# Mutating an antibody Fv against a nucleotidyltransferase domain protein

The target was a nucleotidyltransferase domain-containing protein from Thermoproteota.

Target sequence: MEKVIRERLEELRRALEEARRFAVCASGVFGEVTAVLYGSYARRDFNEWSDIDVLVLVREGALPKNPLERLSTVVKCLLQTPLVEPVILTVEEFRALVRKRNPIAEDVARHGIVLVDDLGVGRALKSYT

Starting Fv, numbered sequentially along each chain: VH: QVQLVQSGAEVKKPGASVKVSCKASGYSVDIFYMNWVRQAPGQGLEWMGNIREDDSSTNYNEKFKNRVTMTRDTSTSTVYMELSSLRSEDTAVYYCARSTFKYFGYWGQGTLVTVSS VL: DIVMTQSPDSLAVSLGERATINCKSSQSVQLSDLKVPLVTWYQQKPGQPPKLLIYWASHRKSGVPDRFSGSGSGTDFTLTISSLQAEDVAVYYCQNSKNWRYTFGGGTKVEIK

Predicted starting complex, target first:
């Protein structure tokens, strides 16, 4: 029991460190970001198959419109943090998902762990619940 | 955990249409693509196309472009694939699979569609 | 479209021995400016959907056993099972995702000798 709990806490710690390394690297790519850990690690219901889910918010105009093409903007970061599954949106795209009651936007707002908050959106997450 | 649950098996006659559903539960992401992949008995995997859950934009494999239609219902987190003008060679298991920019990480259980006279 | 050609079509390997599966693309599958190929490996057992093993040619998905490894560059890629286990009996597929258009290899059936 104690050994299992210690192992889960250490796994969570390693996931947080990898997520933070990605967020810092992404901040270097875009300058100003809000980065939030969400998903099973943020909710603490992860298992051995879980990805490290990180939302990155950037200013309007900084990204290709096709979300799949946004990968190339952060590939060097992902090579250093391969377990991270990033979602990269503009702030307005995120707010649109909030208005639609999108499940990811709700998970981020309720359970997200803010990693970087240059844009101030992280401080406002609770207001969306 | 994300789960993709597909509608049940179908038996169709040549010339008919079939509409297969795929419902996402758990942490569904509207900004990702839901893909459809089919597998004929004893054969490999064939990508048919995808739909972006967020804005319903679609990308179809040219082979199916004139016969396939993919749609979504945001209120139920469900996507649909409709294949028309069915032929016997369309007999296959049809999978939905959610992609991100890296890979197809989550797959539905598959839906067998049998086309026979 | 990029054609992915797998070899062999089937492979019989003794328990605990190495299994090697090859996949060749008709052209480069690297994203522009990236040094990492957009090649993914899946495992499929009878009656089940495919299961993700390896992405970007060499990166194991979380939870995939260490005995699975991928390698390759250019147009030649390899999936290796270093010590075959009974539960590894399956069909293995490579996949290209360049330009977000997906093509699969024909599959390699792995059996216990």
């Amino acid at each position: 029991m104690e050994k299992v709990i210690r192992e889960r806490l250490e796994e969570l710690r390693r996931a947080l460190e990898e997520a933070r390394r990605f967020a810092v690297c992404a901040s270097g790519v875009f300058g100003e970001v809000t980065a939030v850990l969400y998903g099973s690690y943020a909710r603490r219901d992860f298992n051995e198959w879980s990805d490290i889910d990180v939302l990155v918010l950037v200013r309007e105009g900084a990204l290709p419109k096709n979300p799949l093409e946004r990968l190339s903007t952060v590939v060097k970061c992902l090579l250093q943090t391969p377990l991270v599954e990033p979602v990269i949106l503009t702030v307005e795209e995120f707010r649109a998902l909030v208005r639609k009651r999108n499940p990811i936007a709700e998970d981020v707002a309720r359970h997200g762990i803010v990693l970087v908050d240059d844009l101030g959106v992280g401080r406002a997450l609770k207001s969306y619940t | 955990q994300v789960q993709l649950v597909q509608s049940g098996a179908e038996v169709k006659k040549p010339g008919a249409s079939v509409k297969v559903s795929c419902k996402a539960s758990g942490y569904s992401v509207d900004i990702f693509y839901m893909n459809w992949v089919r597998q004929a008995p004893g054969q490999g995997l064939e990508w048919m196309g995808n739909i972006r859950e967020d804005d319903s934009s679609t990308n179809y494999n040219e082979k199916f472009k004139n016969r396939v239609t993919m749609t979504r219902d945001t209120s139920t987190s469900t996507v649909y694939m409709e294949l028309s003008s069915l032929r016997s060679e369309d007999t296959a298991v049809y999978y939905c699979a959610r992609s991100t920019f890296k890979y197809f990480g989550y797959w539905g259980q598959g839906t067998l569609v049998t086309v026979s006279s | 479209d990029i054609v992915m050609t797998q070899s062999p079509d089937s492979l019989a390997v003794s328990l605990g021995e190495r299994a090697t599966i090859n996949c060749k693309s008709s052209q480069s599958v690297q994203l522009s400016d990236l040094k990492v190929p957009l090649v993914t490996w899946y495992q499929q057992k009878p009656g089940q959907p495919p299961k993700l093993l390896i992405y970007w040619a060499s990166h194991r998905k979380s939870g995939v056993p260490d005995r699975f490894s991928g390698s390759g560059s250019g147009t030649d890629f390899t999936l290796t099972i270093s010590s075959l286990q009974a539960e590894d009996v399956a069909v293995y597929y490579c996949q290209n995702s360049k330009n977000w258009r997906y093509t699969f290899g024909g599959g390699t059936k792995v059996e216990i000798k």

All structures and outcomes here came from computed models of the complex, and none was measured.

## Round 1: Light-chain W56L

The light-chain mutation W56L ranked far lower than the starting design, which remained the baseline. Trp56, in CDR-L2, had rested against target Leu71, Leu78 and Leu79. With leucine in its place, the Fv could no longer be placed reliably on the target. Leucine is also hydrophobic, so the loss suggested that this patch needed the broad surface of the indole ring.

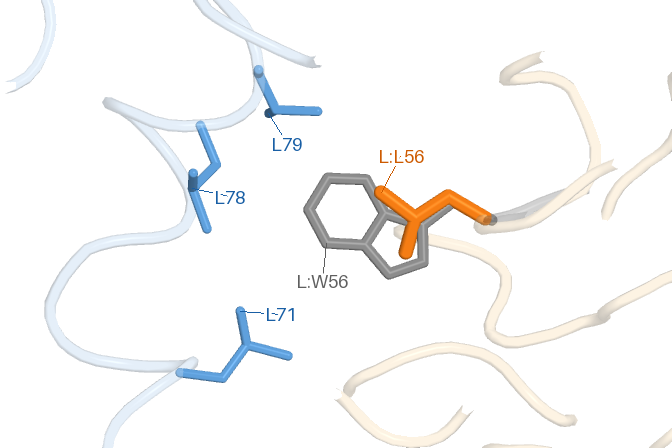
Light-chain W56L overlaid on the baseline pose near target Leu71, Leu78 and Leu79, with the old side chain gray, the new one orange and target residues blue. The close-ups each come from a single predicted structure, whose polar contacts are dashed; the text goes by what most predictions agree on, which may be fewer bonds.

## Round 2: Heavy-chain F101A

Heavy-chain F101A was predicted to be damaging and was discarded. From CDR-H3, Phe101 had contacted target Leu71, Leu78 and Pro86, and the alanine variant had no dependable binding mode. A methyl group was probably too small to cover this nonpolar surface.

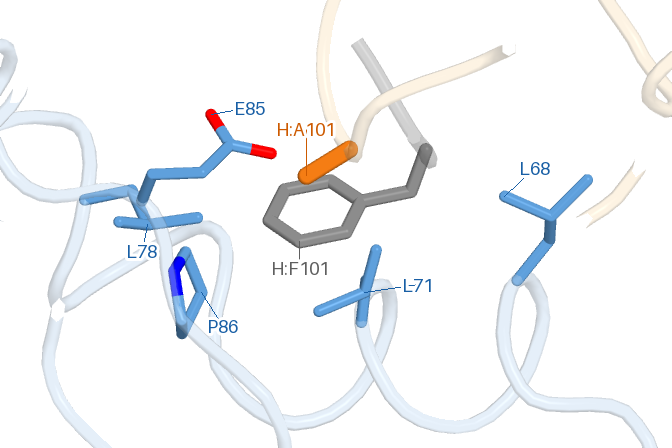
Heavy-chain F101A with target Leu68, Leu71, Leu78, Glu85 and Pro86.

## Round 3: Heavy-chain D30E, light-chain L34Y and K61R

Heavy-chain D30E with light-chain L34Y and K61R left the ranking essentially unchanged, and the baseline stood. Heavy-chain Asp30 had only grazed target Asn102, whereas the longer glutamate formed a salt bridge with target Lys100. Light-chain Tyr34 kept the leucine's contact with target Val75 and added Lys76.

Light-chain Arg61, however, lost the lysine's hydrogen bond to the backbone of target Trp49 and its salt bridge with Asp51. The gains and losses may have cancelled.

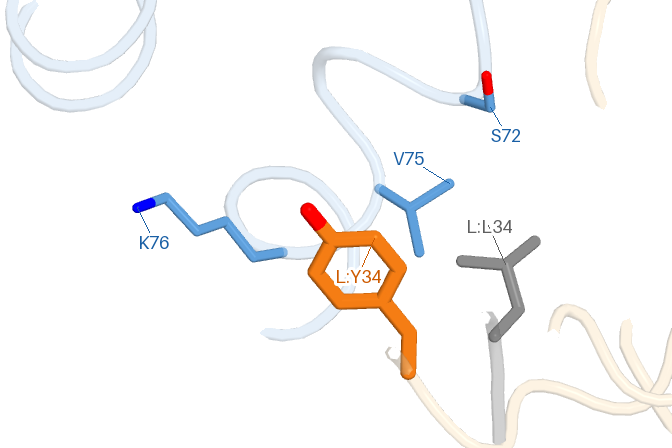
Light-chain L34Y beside target Ser72, Val75 and Lys76.

## Round 4: Heavy-chain S28I, V29W and F101D

The heavy-chain combination S28I, V29W and F101D ranked lower and was dropped. In the baseline, Ser28 had brushed target Pro103, Val29 had leaned on target Ile104, and Phe101 had covered target Leu71, Leu78 and Pro86. The variant's placement was too uncertain to assign new contacts. A carboxylate facing nonpolar residues was a plausible cause, given round 2, but the bulkier CDR-H1 residues could also have contributed.

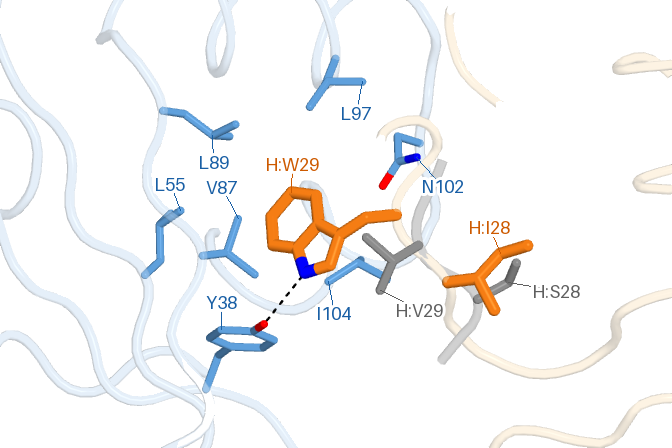
Heavy-chain V29W and S28I among target residues including Tyr38, Val87, Asn102 and Ile104.

## Round 5: Heavy-chain S28F, S99Q and T100G

Together, heavy-chain S28F, S99Q and T100G were predicted to be advantageous, and the variant became the baseline. Phe28 made a hydrogen bond to target Asn102, though through its backbone and not its new ring. Gln99 reached target Leu68, where serine had made no lasting contact.

Gly100 gave up the threonine's hydrogen bond and packing with target Glu85 and merely skimmed Leu68, while heavy-chain Phe101 gained contact with target Arg70. Glycine's flexibility may have let CDR-H3 settle differently, but no single mutation could be credited.

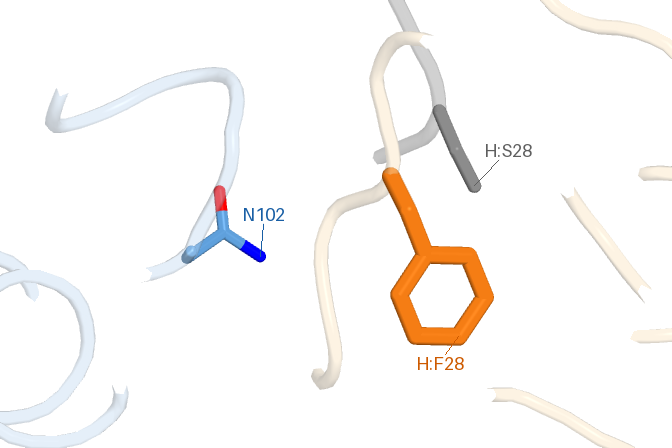
Heavy-chain S28F next to target Asn102.

## Round 6: Heavy-chain Y27W

With heavy-chain Y27W, the design ranked about level with the baseline, so tyrosine was retained. Tyr27 had lain against target Pro103 and Ile104, while tryptophan kept only Ile104. The larger ring apparently offered nothing extra at this part of CDR-H1.

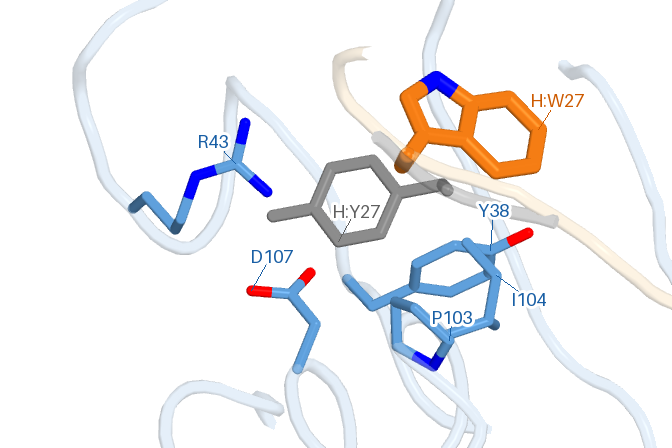
Heavy-chain Y27W with target Tyr38, Arg43, Pro103, Ile104 and Asp107.

## Round 7: Heavy-chain F32Y

Heavy-chain F32Y ranked higher and was carried forward. Phe32 had touched target Pro67 and Val87, and tyrosine retained only Pro67. Elsewhere, heavy-chain Asp30 lost contact with target Leu97, heavy-chain Arg52 lost its hydrogen bond to the target Lys65 backbone, and heavy-chain Lys102 stopped packing against target Glu85. These changes were all losses and did not explain the improvement.

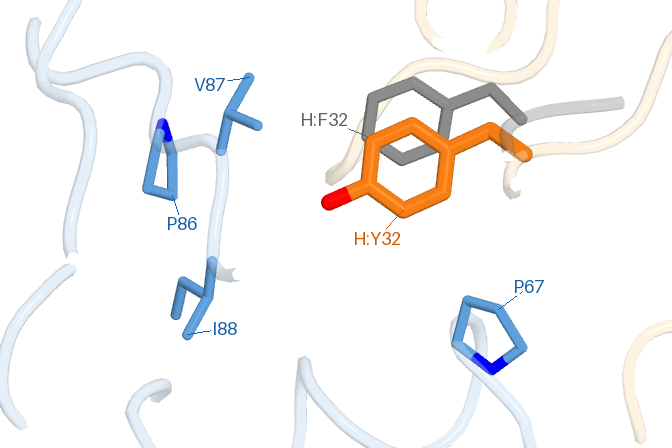
Heavy-chain F32Y near target Pro67, Pro86, Val87 and Ile88.

## Round 8: Heavy-chain F101L

The heavy-chain mutation F101L was predicted to be advantageous and joined the baseline. Phe101 had contacted target Arg70, Leu71, Val74, Leu78, Pro86 and Ile88, with a backbone hydrogen bond to Glu85. Leucine kept target Arg70, Leu71, Pro86 and Ile88 and added Leu68. Meanwhile, heavy-chain Tyr27 lost its hydrogen bonds to target Arg43 and Asp107.

Set beside the alanine and aspartate variants, this suggested that the site needed a substantial hydrophobic side chain but not an aromatic one. The branched shape of leucine may simply have fitted better than a flat ring.

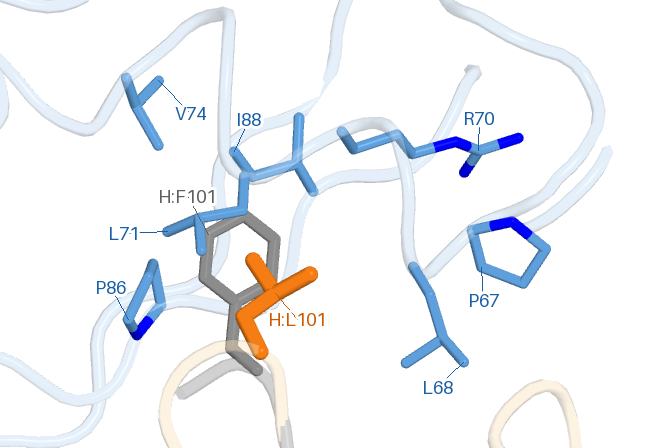
Heavy-chain F101L among target residues including Leu68, Arg70, Leu71, Pro86 and Ile88.

## Round 9: Heavy-chain I31F, light-chain L34H and V36I

Combining heavy-chain I31F with light-chain L34H and V36I gave a design that ranked far lower, and it was set aside. Heavy-chain Phe31 kept the isoleucine's contact with target Leu89 and added Pro67 and Glu93. Light-chain His34 touched target Lys76 as well as Val75, and light-chain Ile36 exchanged target Val75 for Leu79.

The Fv also shifted on the target. Heavy-chain Phe28 gained target Tyr38, Val87 and Leu97, but heavy-chain Val29 left target Val87 and Ile104, and heavy-chain Tyr27 left target Arg43. This rearrangement may have outweighed the local gains, although it could not be traced to one mutation.

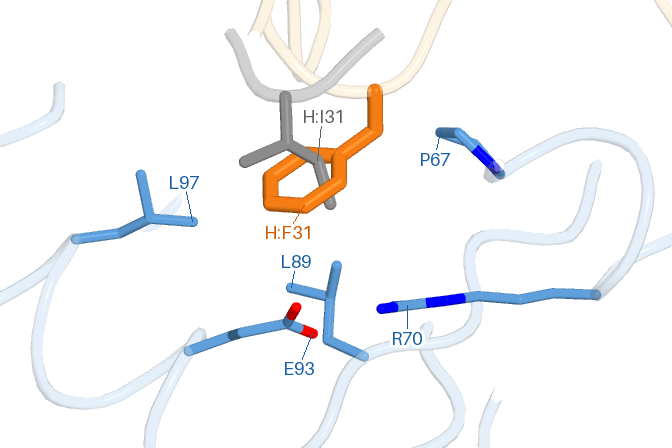
Heavy-chain I31F with target Pro67, Arg70, Leu89, Glu93 and Leu97.

## Round 10: Heavy-chain G105K, light-chain L34H, V36I and Y102E

Heavy-chain G105K with light-chain L34H, V36I and Y102E ranked higher, and all four entered the baseline. Heavy-chain Gly105 had made no stable contact, whereas lysine formed salt bridges with target Asp51 and Asp53 and lay against Glu85, bringing a positive charge to an acidic patch.

Light-chain His34 kept target Val75 and hydrogen-bonded to the Ser72 backbone, while light-chain Ile36 again moved to target Leu79. Light-chain Glu102 lost the tyrosine's marginal contact with target Leu68, and light-chain Leu31 lost target Ser72. The lysine offered the most direct chemical explanation for the contrast with round 9, but it was never tested alone.

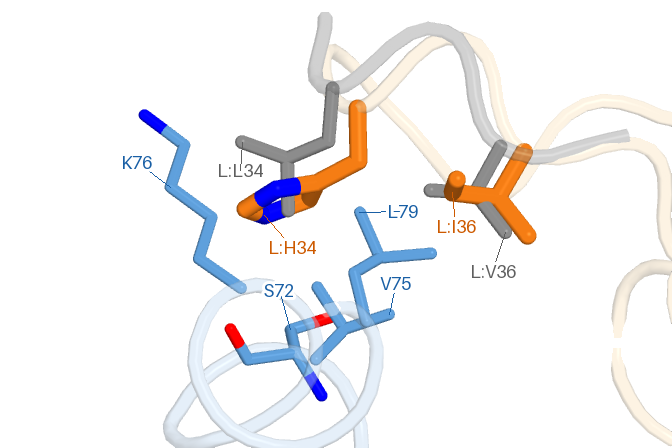
Light-chain L34H and V36I beside target Ser72, Val75, Lys76 and Leu79.

## Round 11: Heavy-chain I31F

On its own, heavy-chain I31F was predicted to be tolerated, with no clear gain, and was not adopted. The ring extended the isoleucine's contact with target Leu89 to Glu93 and Leu97, and light-chain Leu31 regained target Ser72. This variant contained every mutation from round 9, so the earlier damage appeared to depend on the surrounding sequence.

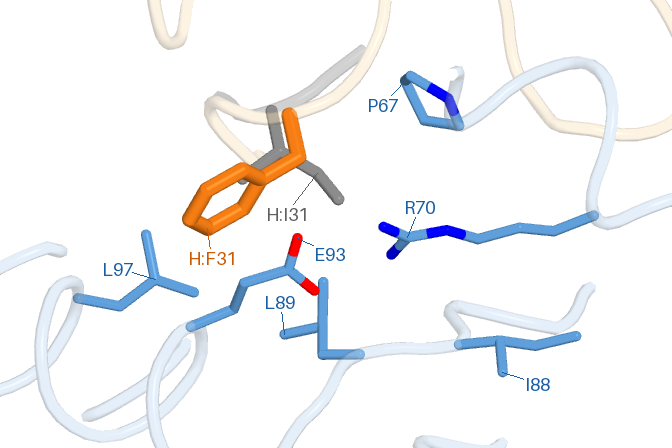
Heavy-chain I31F near target residues including Leu89, Glu93 and Leu97.

## Round 12: Light-chain H59Y

The ranking hardly moved with light-chain H59Y, and the baseline kept histidine. His59 had made only glancing contact with target Leu79, while tyrosine settled against both Leu79 and Pro82. The added packing seemed to contribute little at this position.

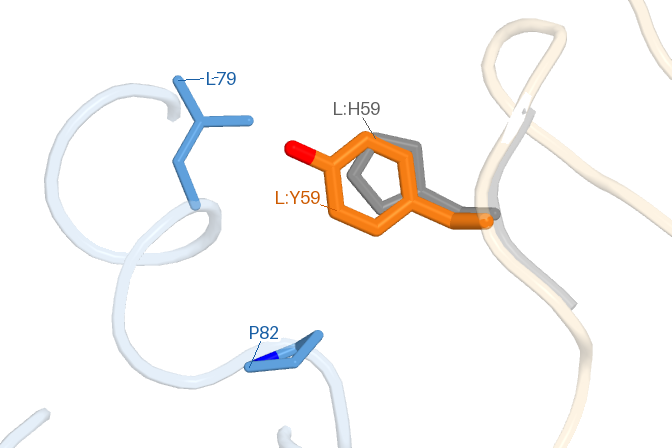
Light-chain H59Y with target Leu79 and Pro82.

## Round 13: Light-chain L31W

Light-chain L31W was predicted to be severely damaging and was rejected. Leu31 had sat against target Leu71 and Val75, and tryptophan kept both while adding Ser72. The contacts alone did not account for so large a drop, though the bulky ring may have been hard to accommodate against the target helix.

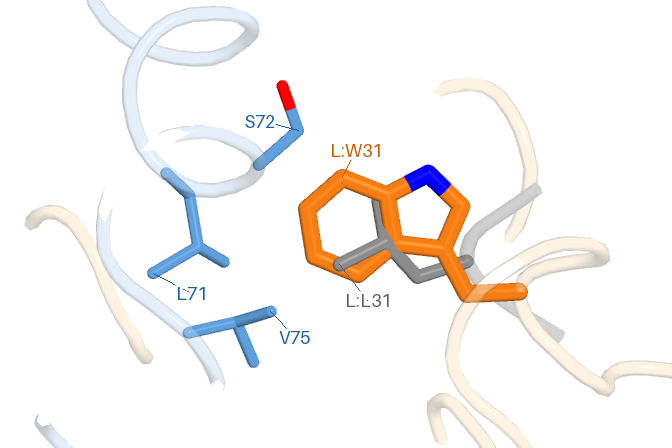
Light-chain L31W beside target Leu71, Ser72 and Val75.

## Round 14: Light-chain L31V, I36W and S62P

A variant carrying light-chain L31V, I36W and S62P ranked lower, leaving the baseline in place. The shorter Val31 no longer reached target Leu71 or Val75, although Trp36 covered target Val75 in addition to Leu79.

Pro62 still touched target Trp49 and Ser50 but, having neither a hydroxyl nor an amide hydrogen, lost the serine's hydrogen bonds to their backbones. Neighbouring light-chain Lys61 also lost its bonds to target Trp49 and Asp51. Either the lost packing or the broken polar network could have contributed.

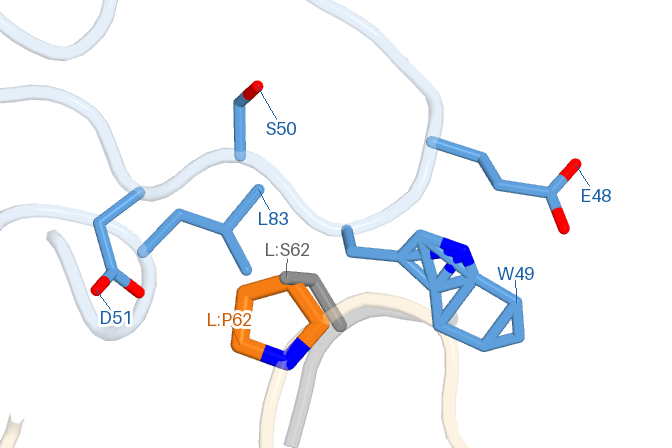
Light-chain S62P with target Glu48, Trp49, Ser50, Asp51 and Leu83.

## The final design and what the target favored

The best design was the baseline from round 10, which ranked far higher than the start and had a confidently predicted interface. It carried heavy-chain S28F, F32Y, S99Q, T100G, F101L and G105K, and light-chain L34H, V36I and Y102E.

Final sequence: VH: QVQLVQSGAEVKKPGASVKVSCKASGYFVDIYYMNWVRQAPGQGLEWMGNIREDDSSTNYNEKFKNRVTMTRDTSTSTVYMELSSLRSEDTAVYYCARQGLKYFKYWGQGTLVTVSS VL: DIVMTQSPDSLAVSLGERATINCKSSQSVQLSDHKIPLVTWYQQKPGQPPKLLIYWASHRKSGVPDRFSGSGSGTDFTLTISSLQAEDVAVYYCQNSKNWRETFGGGTKVEIK

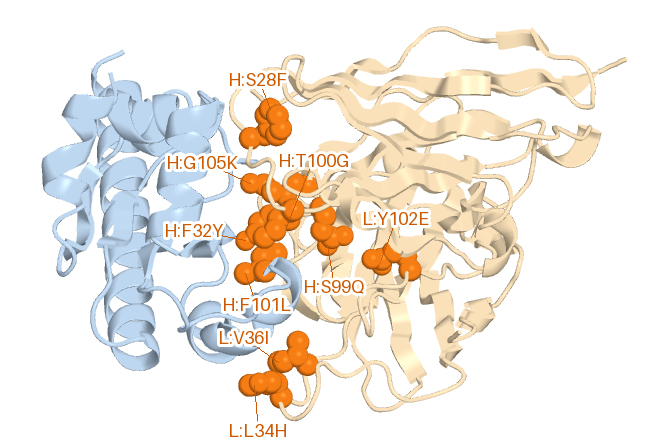
The final complex, with the target pale blue, the Fv pale orange and side chains that differ from the start as orange spheres.

The predictions favored well-fitted hydrophobic side chains over the target surface formed by Leu68, Leu71, Val75, Leu78, Leu79 and Pro86. This meant tryptophan at light-chain 56 and leucine at both light-chain 31 and heavy-chain 101. Nearby, tyrosine was preferred to phenylalanine at heavy-chain 32, facing target Pro67.

Around this core, the favored design placed lysines at heavy-chain 102 and 105 and light-chain 61 by the target's acidic Asp51, Asp53 and Glu85. Light-chain Ser62 and His34 supplied hydrogen bonds to the target backbone. Support for light-chain His34 and heavy-chain Lys105, as for the other mutations of rounds 5 and 10, came only from combinations.

The predictions argued against shrinking light-chain Trp56, putting tryptophan at light-chain 31, or using a tiny side chain at heavy-chain 101. Less directly, they disfavored an acid at heavy-chain 101 and proline at light-chain 62. Larger aromatic residues at heavy-chain 27 and 31 or light-chain 59 brought no predicted benefit, even where they touched more of the target.